# Antibody Fv substitutions at a head decoration protein interface

The starting antibody Fv covered a patch of strands and adjoining loops on a head decoration protein from Eubacteriales, a surface mixing hydrophobic, polar and acidic side chains.

Target sequence: MKVEKGKLIKESLNILASEKFTAFTYTVPASKGEMVEGRKIVKAGTILPENDATAKGVLLDDVDVTNGDNLGALIEQGFILKDRLPIAPATEAITALKQITFK

Starting Fv (VH and VL): VH: QVQLQQSGAELARPGASVKLSCKATGYTFTDSLMQWVKQRPGQGMEWIGAILVKNDNTRYTQKFKGKATLTADKSSSTAFMQLRSLASEDSAVYYCARLPVGDPHSDTEYWGQGTTLTVSS VL: QAVVTQESALTTSPGETVTLTCRSSTGAVRRGQLANWVQEKPDHLFTGLIGGTSRRTPGVPARFSGSLIGDKAALTITGAQTEDEAIYFCALLHGISSVFGGGTKLTVL

Predicted complex (target, then binder):
């Protein structure tokens, strides 16, 4: 996420090991957000809907949910750098995300 | 198959209100962003607003705040747009367009056939 | 407020490759904006072509492809055909709203 105010511009960490991926539109719940410098943000790399056997994908970019649920891109297929995720993927989530390779 | 069936042509007087409908079939209605677009000859397309059907969150282009109201009826799988205080510039073809949410097998919009609204004295 | 800009018109010939672009006023188009491409033919016939920046809708001919090129989303038609003459709209996701470009009229001569 970029912050354009008088603060330093911060880029989301690149969680992709490769530019080859597919993603789909997903509702990002505000309940998953954390406060970051006055904004409520769901960080890139968050596994949604949960980090468990129900996982459907990995969030591509930070999503601002300060004003409620918002839409984001959820990676369904690709190569992801697991050490760059905000929370390590649970074993059950890795199993559920059959088209994602965590490196 | 995804289908969006819009209500029939409307003829209205200035100052009246009209409620246009968009009935959806062939997908889970709550897994969508339903958008509304205005098209006038020579004017291109104007995005009016959208409703995220799952939680009824709406957003409107500034021009259409106060003019348009978007709602959805989950039991009938129908989206609605009400236009109020009609004037001649509201004469147009109005489209509903659906963007899938949460479906990795389809990411493209489906469009209804359009509803022609004519506002005349 | 974000503005999406497309070429107003492009001309190509059958068999040629043509690329339509989609630029955002807010900066480089990101893949997470999930660019969507829609074709309009006469009598308001709209057909979704590409979603998620690059995912072709089932049933859409393989000559249509979506990508990011530089700072823009792009629709490429490889081997254009006369029936591809149409208006092409792109949309970029911005929160719970789509921002549509003004459309590109493609002529195939």
């Amino acid at each position: 996420m970029k912050v354009e105010k008088g603060k330093l511009i911060k880029e989301s960490l690149n969680i992709l090991a490769s530019e080859k991926f597919t993603a789909f539109t997903y509702t990002v719940p505000a309940s998953k957000g954390e406060m970051v410098e006055g904004r409520k943000i769901v960080k890139a790399g968050t596994i949604l809907p949960e980090n468990d056997a129900t996982a459907k994908g990995v969030l591509l970019d930070d999503v601002d949910v300060t004003n409620g649920d918002n839409l984001g891109a959820l990676i369904e297929q690709g190569f992801i750098l697991k050490d760059r995720l905000p929370i390590a993927p649970a074993t059950e989530a890795i199993t559920a995300l059959k088209q994602i390779t965590f490196k | 198959q995804v289908q969006l069936q819009q209500s029939g042509a409307e003829l209205a007087r200035p100052g009246a209100s009209v409620k246009l409908s968009c009935k959806a079939t062939g997908y889970t209605f709550t897994d969508s962003l339903m958008q509304w677009v205005k098209q006038r000859p020579g004017q291109g397309m104007e995005w009016i607003g959208a409703i995220l059907v799952k939680n009824d969150n709406t957003r409107y282009t500034q021009k259409f705040k106060g003019k348009a109201t978007l709602t959805a009826d989950k039991s009938s799988s129908t989206a609605f747009m009400q236009l109020r205080s009609l004037a001649s510039e509201d004469s147009a073809v109005y489209y509903c367009a659906r963007l899938p949410v949460g479906d990795p097998h389809s990411d493209t919009e489906y469009w209804g056939q359009g509803t022609t609204l004519t506002v005349s004295s | 407020q974000a503005v999406v800009t497309q070429e107003s018109a492009l001309t190509t010939s059958p068999g040629e490759t043509v690329t339509l672009t989609c630029r955002s006023s807010t900066g480089a188009v990101r893949r997470g904006q999930l660019a969507n491409w829609v074709q309009e033919k006469p009598d308001h016939l709209f057909t979704g072509l590409i979603g998620g920046t690059s995912r072709r809708t089932p049933g859409v001919p393989a000559r249509f492809s979506g990508s990011l090129i530089g700072d823009k989303a792009a629709l490429t038609i490889t081997g254009a055909q006369t029936e591809d003459e149409a208006i092409y709209f792109c949309a970029l996701l911005h929160g719970i709203s789509s921002v549509f470009g003004g459309g590109t009229k493609l002529t195939v001569l």

H: and L: mark the binder's heavy and light chains, while unprefixed residues belong to the target. Numbering is sequential along each chain. CDR-H3 lay along F24 to Y26, and the light chain reached F21, A23, D61, N70, L71, A73 and E76.

All structures and binding effects are computed estimates that await experimental confirmation. Each design was made from, and compared with, the best so far, called the template.

## 1. H:K54S/H:G102N

H:K54 in CDR-H2 had no stable contact, while H:G102 in CDR-H3 hydrogen-bonded to T25, backbone to backbone. The variant's predicted affinity rose above the starting design's, and it became the template.

H:N102 kept that bond, lay against Y26 and hydrogen-bonded to the backbone and side chain of T27, which H:S54 only grazed. The amide plausibly suited this polar strand, although neither substitution was tested alone.

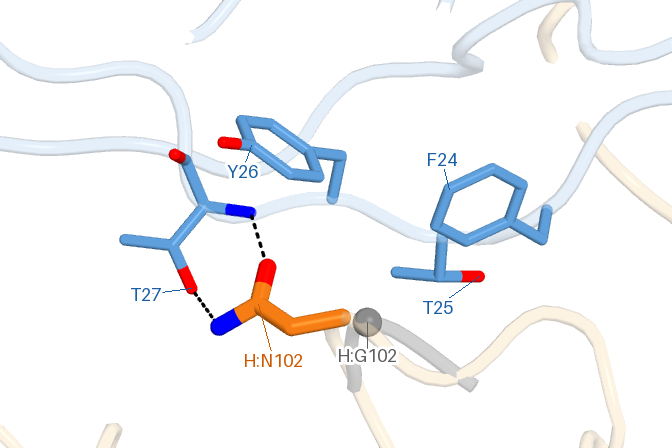
H:G102N beside F24 to T27, with the old side chain gray, the new one orange and target residues blue. In every panel, a dashed line is a polar contact in that particular model; the discussion ignores those that don't recur across predictions.

## 2. L:R55Y

L:R55 in CDR-L2 formed a salt bridge with E76. With L:R55Y adopted, the target was predicted to be held more weakly, so the template stood.

The tyrosine found no stable partner, the pose shifted, and the L:G32 bond to D61 and L:L93 contact with L71 disappeared. In this template, losing the charge pair apparently went uncompensated.

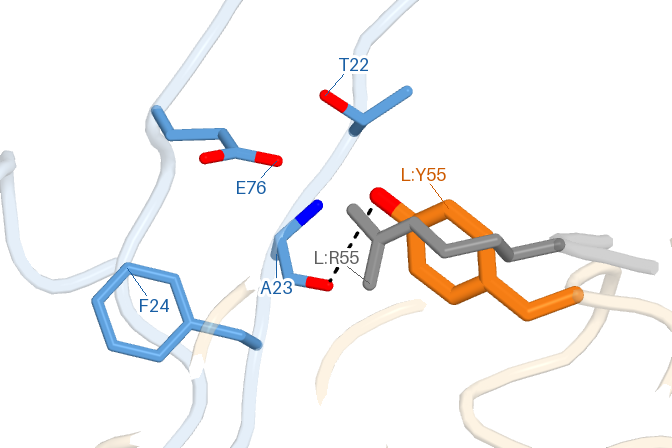
L:R55Y with T22, A23, F24 and E76.

## 3. H:N102Y

H:N102 engaged T25, Y26 and T27. Carrying H:N102Y, the binder was predicted to bind far worse than the template.

No reliable pose emerged. An aromatic ring may be too bulky where glycine and asparagine had both paired with the target backbone.

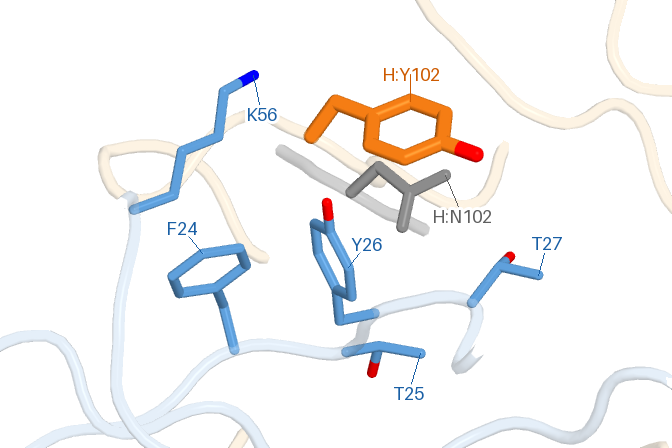
H:N102Y with F24 to T27 and K56.

## 4. L:L34I/L:I96N

L:L34 in CDR-L1 rested against T25 and A73, and L:I96 in CDR-L3 touched N70 and bonded to it through the backbone. Once both substitutions were in the sequence, predicted affinity was lower.

L:I34 retained only A73, L:N96 touched N70 without the bond, and L:L93 left L71 as the pose moved. Altered branching at L:34 or added polarity at L:96 could each have loosened the packing.

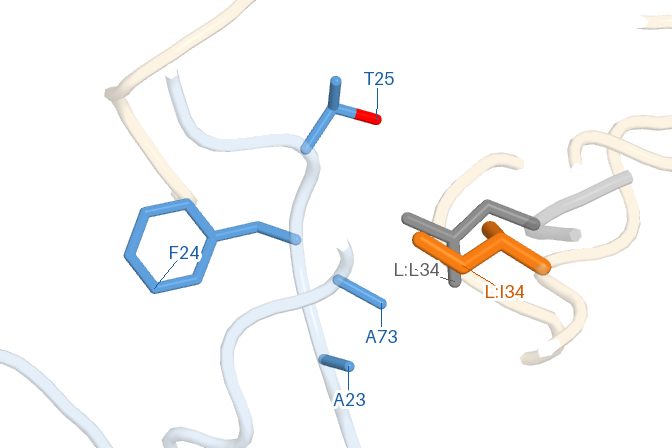
L:L34I with A23, F24, T25 and A73.

## 5. L:R55S

This substitution replaced the arginine paired with E76. The variant's modelled engagement with the target faded relative to the template.

The serine made no stable contact, and the binder took a different pose. Serine was probably too short to replace the salt bridge with another interaction.

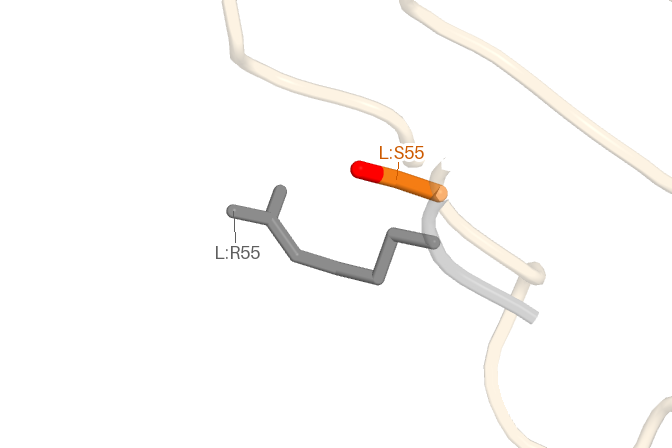
L:R55S with the old binder superposed on the new pose and no target residue near enough to draw.

## 6. L:R30G/L:G95Q

In the template, L:R30 in CDR-L1 only brushed D61, and L:G95 in CDR-L3 skimmed N70 and L71. The variant's predicted affinity exceeded the template's, and both substitutions were carried forward.

L:Q95 lay against V63 and N70 and hydrogen-bonded to N70, while L:G30 grazed L60. L:I96 gained L71 as L:L93 lost it, and L:L34 left T25. Glutamine likely filled unused space with a suitable polar group, but removing the arginine may also have helped.

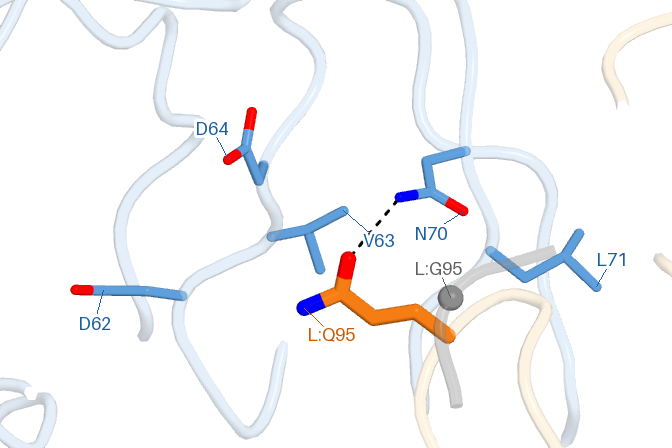
L:G95Q with D62, V63, D64, N70 and L71.

## 7. L:G27N

L:G27 in CDR-L1 had no lasting target contact. With L:G27N adopted, the target was predicted to be held about equally tightly, and the template was retained.

The asparagine also lacked a partner, consistent with a position outside the interface.

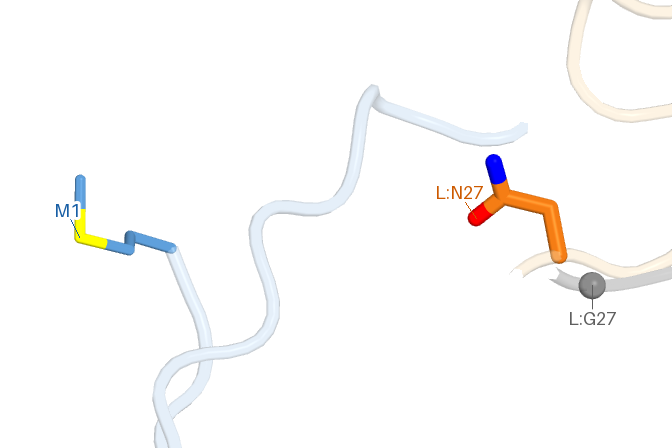
L:G27N with M1.

## 8. H:N102W/L:G27Y

H:N102 bonded to T25 and T27, whereas L:G27 had no partner. Carrying both substitutions, the binder was expected to bind much worse than the template.

The complex had no dependable pose. Design 3 made bulk at H:102 the likelier cause, though an effect of L:Y27 could not be excluded.

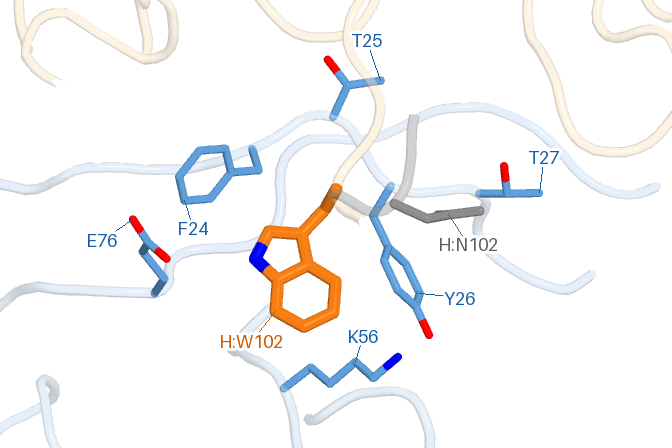
H:N102W with F24 to T27, K56 and E76.

## 9. H:P104K/L:L34A

H:P104 in CDR-H3 lay against F24, and L:L34 against F24 and A73. With both substitutions in place, computed affinity was lower.

H:K104 touched F24 and E76 without forming a salt bridge, and L:A34 lost stable contact. H:N55 gained a hydrogen bond to D69, while L:I96 left L71. The loss of leucine's hydrophobic surface or proline's rigidity may have outweighed the additions.

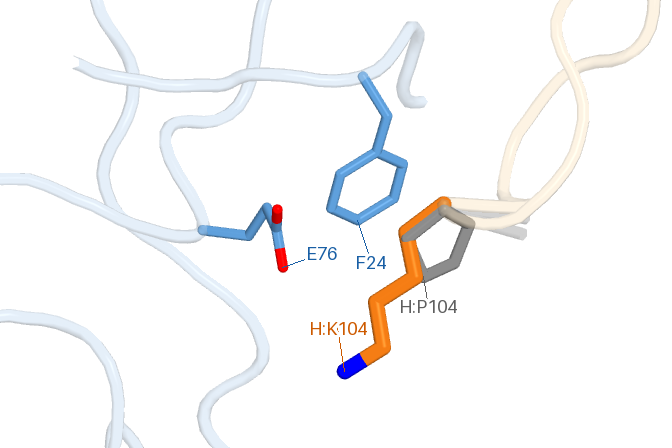
H:P104K with F24 and E76.

## 10. L:R55Y

In the current template, L:R55 bonded to the A23 backbone and formed a salt bridge with E76. The variant's predicted engagement with the target intensified, and it became the template.

L:Y55 settled against T22, A23 and F24 and hydrogen-bonded to T22 and E76. H:H105 also bonded to E76 and H:N55 to the D69 backbone, although L:Q95 lost its packing against N70. The ring offered a broad face to the strand while the hydroxyl met polar partners. Only L:R30G/L:G95Q separated this variant from design 2, so that pair presumably let the tyrosine seat.

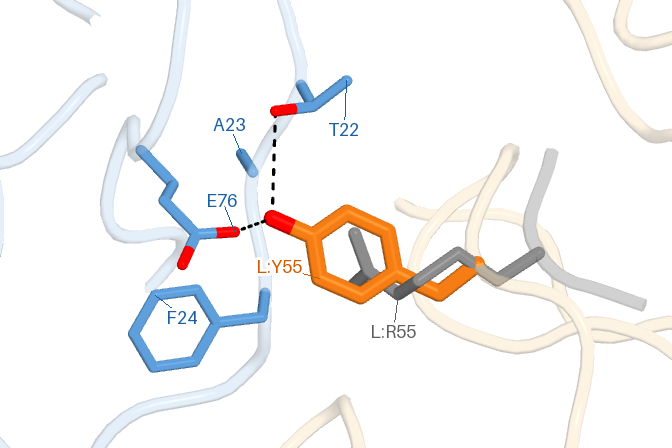
L:R55Y with T22, A23, F24 and E76.

## 11. H:P100E/L:Q95F

H:P100 in CDR-H3 grazed T25, while L:Q95 touched V63 and L71 and bonded to N70. The variant's predicted affinity sank far below the template's.

H:E100 had no stable partner, and L:F95 met F21 and L60 in a shifted pose. H:H105 left E76, and L:L34 left A73. Phenylalanine could not reproduce the amide's hydrogen bond, and replacing proline may have loosened CDR-H3.

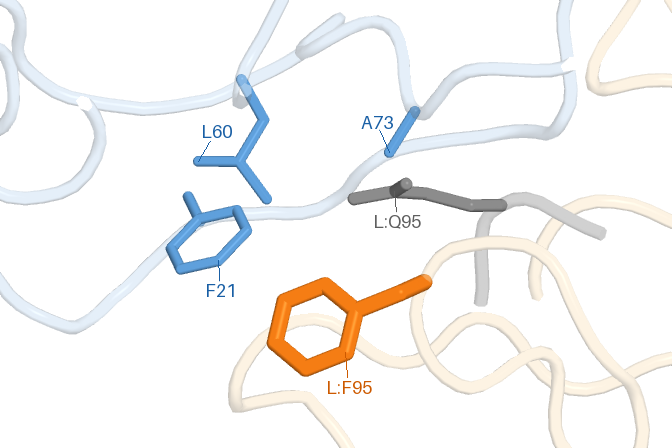
L:Q95F with F21, L60 and A73, the old binder superposed on the new pose.

## 12. H:P100D

H:P100 made only marginal contact with T25. With H:P100D adopted, the target was expected to be held more weakly.

The aspartate had no partner. H:P104 replaced H:H105 against E76, without the hydrogen bond, and L:Q95 traded packing against L71 for N70. These indirect changes suggested that proline shaped the loop, or that an acid was unwelcome there.

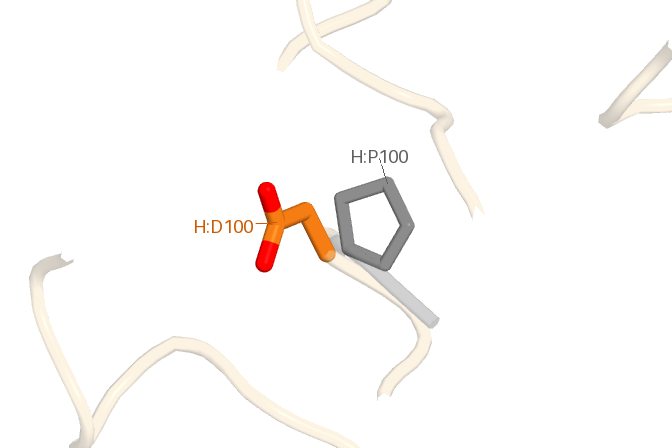
H:P100D, with no target residue near enough to draw.

## 13. H:E109L

H:E109 in CDR-H3 had no stable target contact. Carrying H:E109L, the binder was predicted to bind better than the template and replaced it.

The leucine made no stable contact either, so direct interactions did not explain the gain. H:L99 now met T25, H:D107 met F24 and H:P104 met E76, while the bonds from H:H105 to E76 and L:G32 to D61 lapsed. The substitution may have resettled CDR-H3 against the strand.

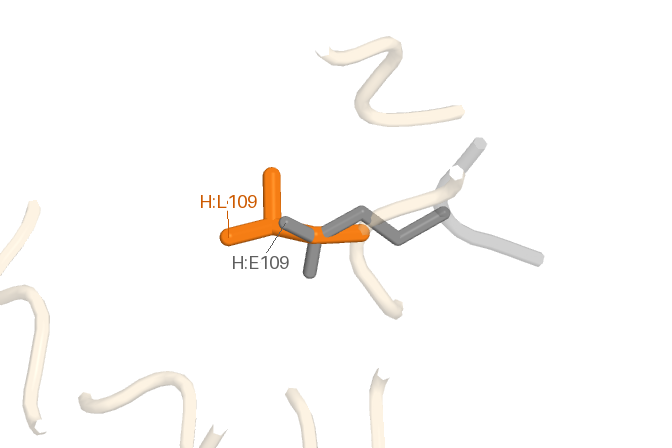
H:E109L, with no target residue near enough to draw.

## 14. L:G30K

L:G30 lightly touched F21 and L60. Once L:G30K was in the sequence, predicted affinity was much lower.

The lysine found no partner. L:R31 gained F21, but the CDR-H3 contacts acquired in design 13 vanished. A long cationic side chain may fit poorly by this hydrophobic patch, consistent with the earlier gain when L:R30 was replaced as part of a pair.

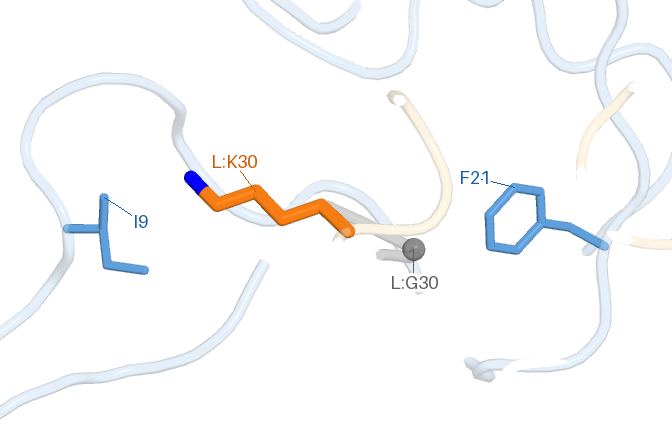
L:G30K with I9 and F21.

## 15. L:G32L/L:Q95L

L:G32 in CDR-L1 skimmed L60 and D61, while L:Q95 touched V63 and bonded to N70 and the D64 backbone. The variant's modelled engagement with the target faded sharply.

Both leucines made only glancing contacts, and the pose shifted. The L:R31 salt bridge with E11, the H:N55 bond to D69 and the H:P104 contact with E76 were lost. Removing glutamine's hydrogen bonds and crowding L:32 were both plausible causes.

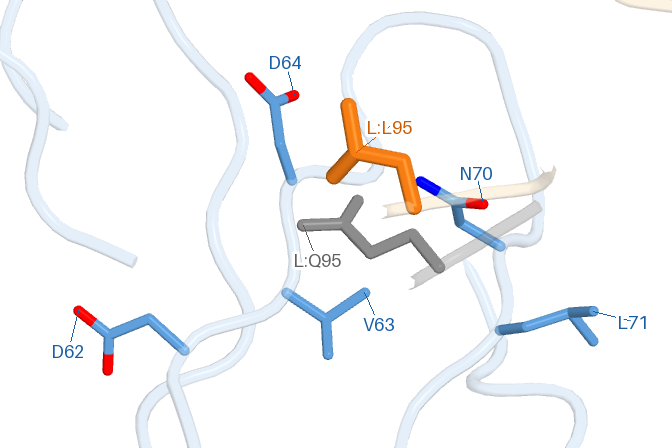
L:Q95L with D62, V63, D64, N70 and L71.

## 16. H:V101T/L:G32I

H:V101 in CDR-H3 rested against T25 and L71, and L:G32 grazed L60 and D61. The variant's computed affinity fell far below the template's.

H:T101 kept only L71, and L:I32 merely brushed D61. L:I96 gained N70, but L:L34 left A23 and T25, and L:Q95 lost its D64 bond. This result and design 15 suggested that L:32 tolerated bulk poorly, although the hydroxyl at H:101 may also have contributed.

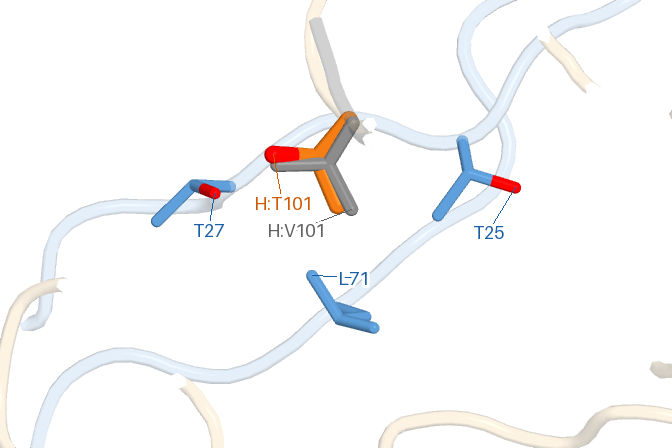
H:V101T with T25, T27 and L71.

## 17. H:D107A/L:L34R

H:D107 in CDR-H3 touched F24 and bonded to the backbone and side chain of T25. L:L34 contacted A23, F24, T25 and A73. With both substitutions adopted, the target was predicted to be held far more weakly.

H:A107 lost contact, while L:R34 bonded to T25 and kept A73. In the shifted pose, L:Y55 and L:G32 gained interactions, but H:L99 left T25 and L:R31 left E11 and S12. Deleting the carboxylate and placing a charge in a largely nonpolar site could both have been costly.

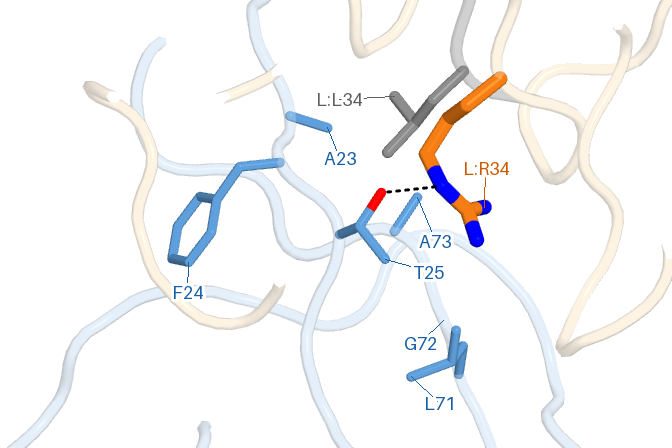
L:L34R with A23, F24, T25, L71, G72 and A73.

## The final design and the target's preferences

Design 13 was the best overall, with a confidently modelled interface and far better predicted binding than the start. It carried H:K54S/H:G102N/H:E109L and L:R30G/L:R55Y/L:G95Q.

Final Fv: VH: QVQLQQSGAELARPGASVKLSCKATGYTFTDSLMQWVKQRPGQGMEWIGAILVSNDNTRYTQKFKGKATLTADKSSSTAFMQLRSLASEDSAVYYCARLPVNDPHSDTLYWGQGTTLTVSS VL: QAVVTQESALTTSPGETVTLTCRSSTGAVGRGQLANWVQEKPDHLFTGLIGGTSYRTPGVPARFSGSLIGDKAALTITGAQTEDEAIYFCALLHQISSVFGGGTKLTVL

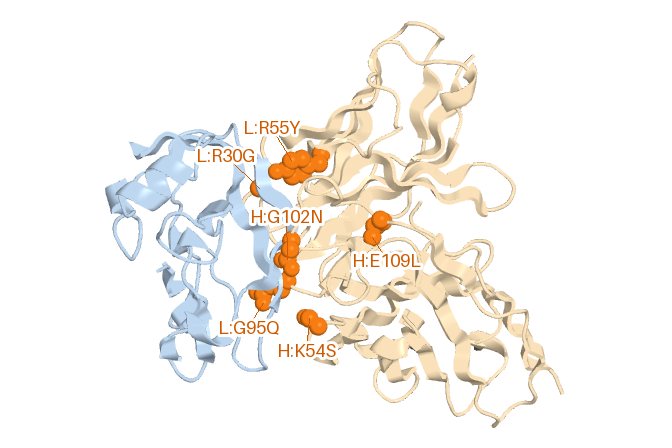
The final complex, with the target pale blue, the binder pale orange and side chains that differ from the start as orange spheres.

The predictions favored hydrogen bonding along T25 to T27, supplied by compact polar side chains at H:N102 and H:D107. They favored nonpolar cover nearby: H:V101, H:L33, H:L52 and L:I96 around L71, H:P104 against F24, and L:L34 across A23 to T25 and A73. Glutamine at L:95 suited the polar groups of D64 and N70, and tyrosine at L:55 suited T22 to F24 and E76, but only with L:G30 and L:Q95 present. With little or no direct contact, proline was preferred at H:100 and leucine at H:109.

The predictions argued against aromatics at H:102, acids at H:100, serine at L:55 and lysine at L:30. Less certainly, because the evidence came from paired substitutions, they also disfavored bulk at L:32, hydrophobic residues at L:95 and replacement of L:L34.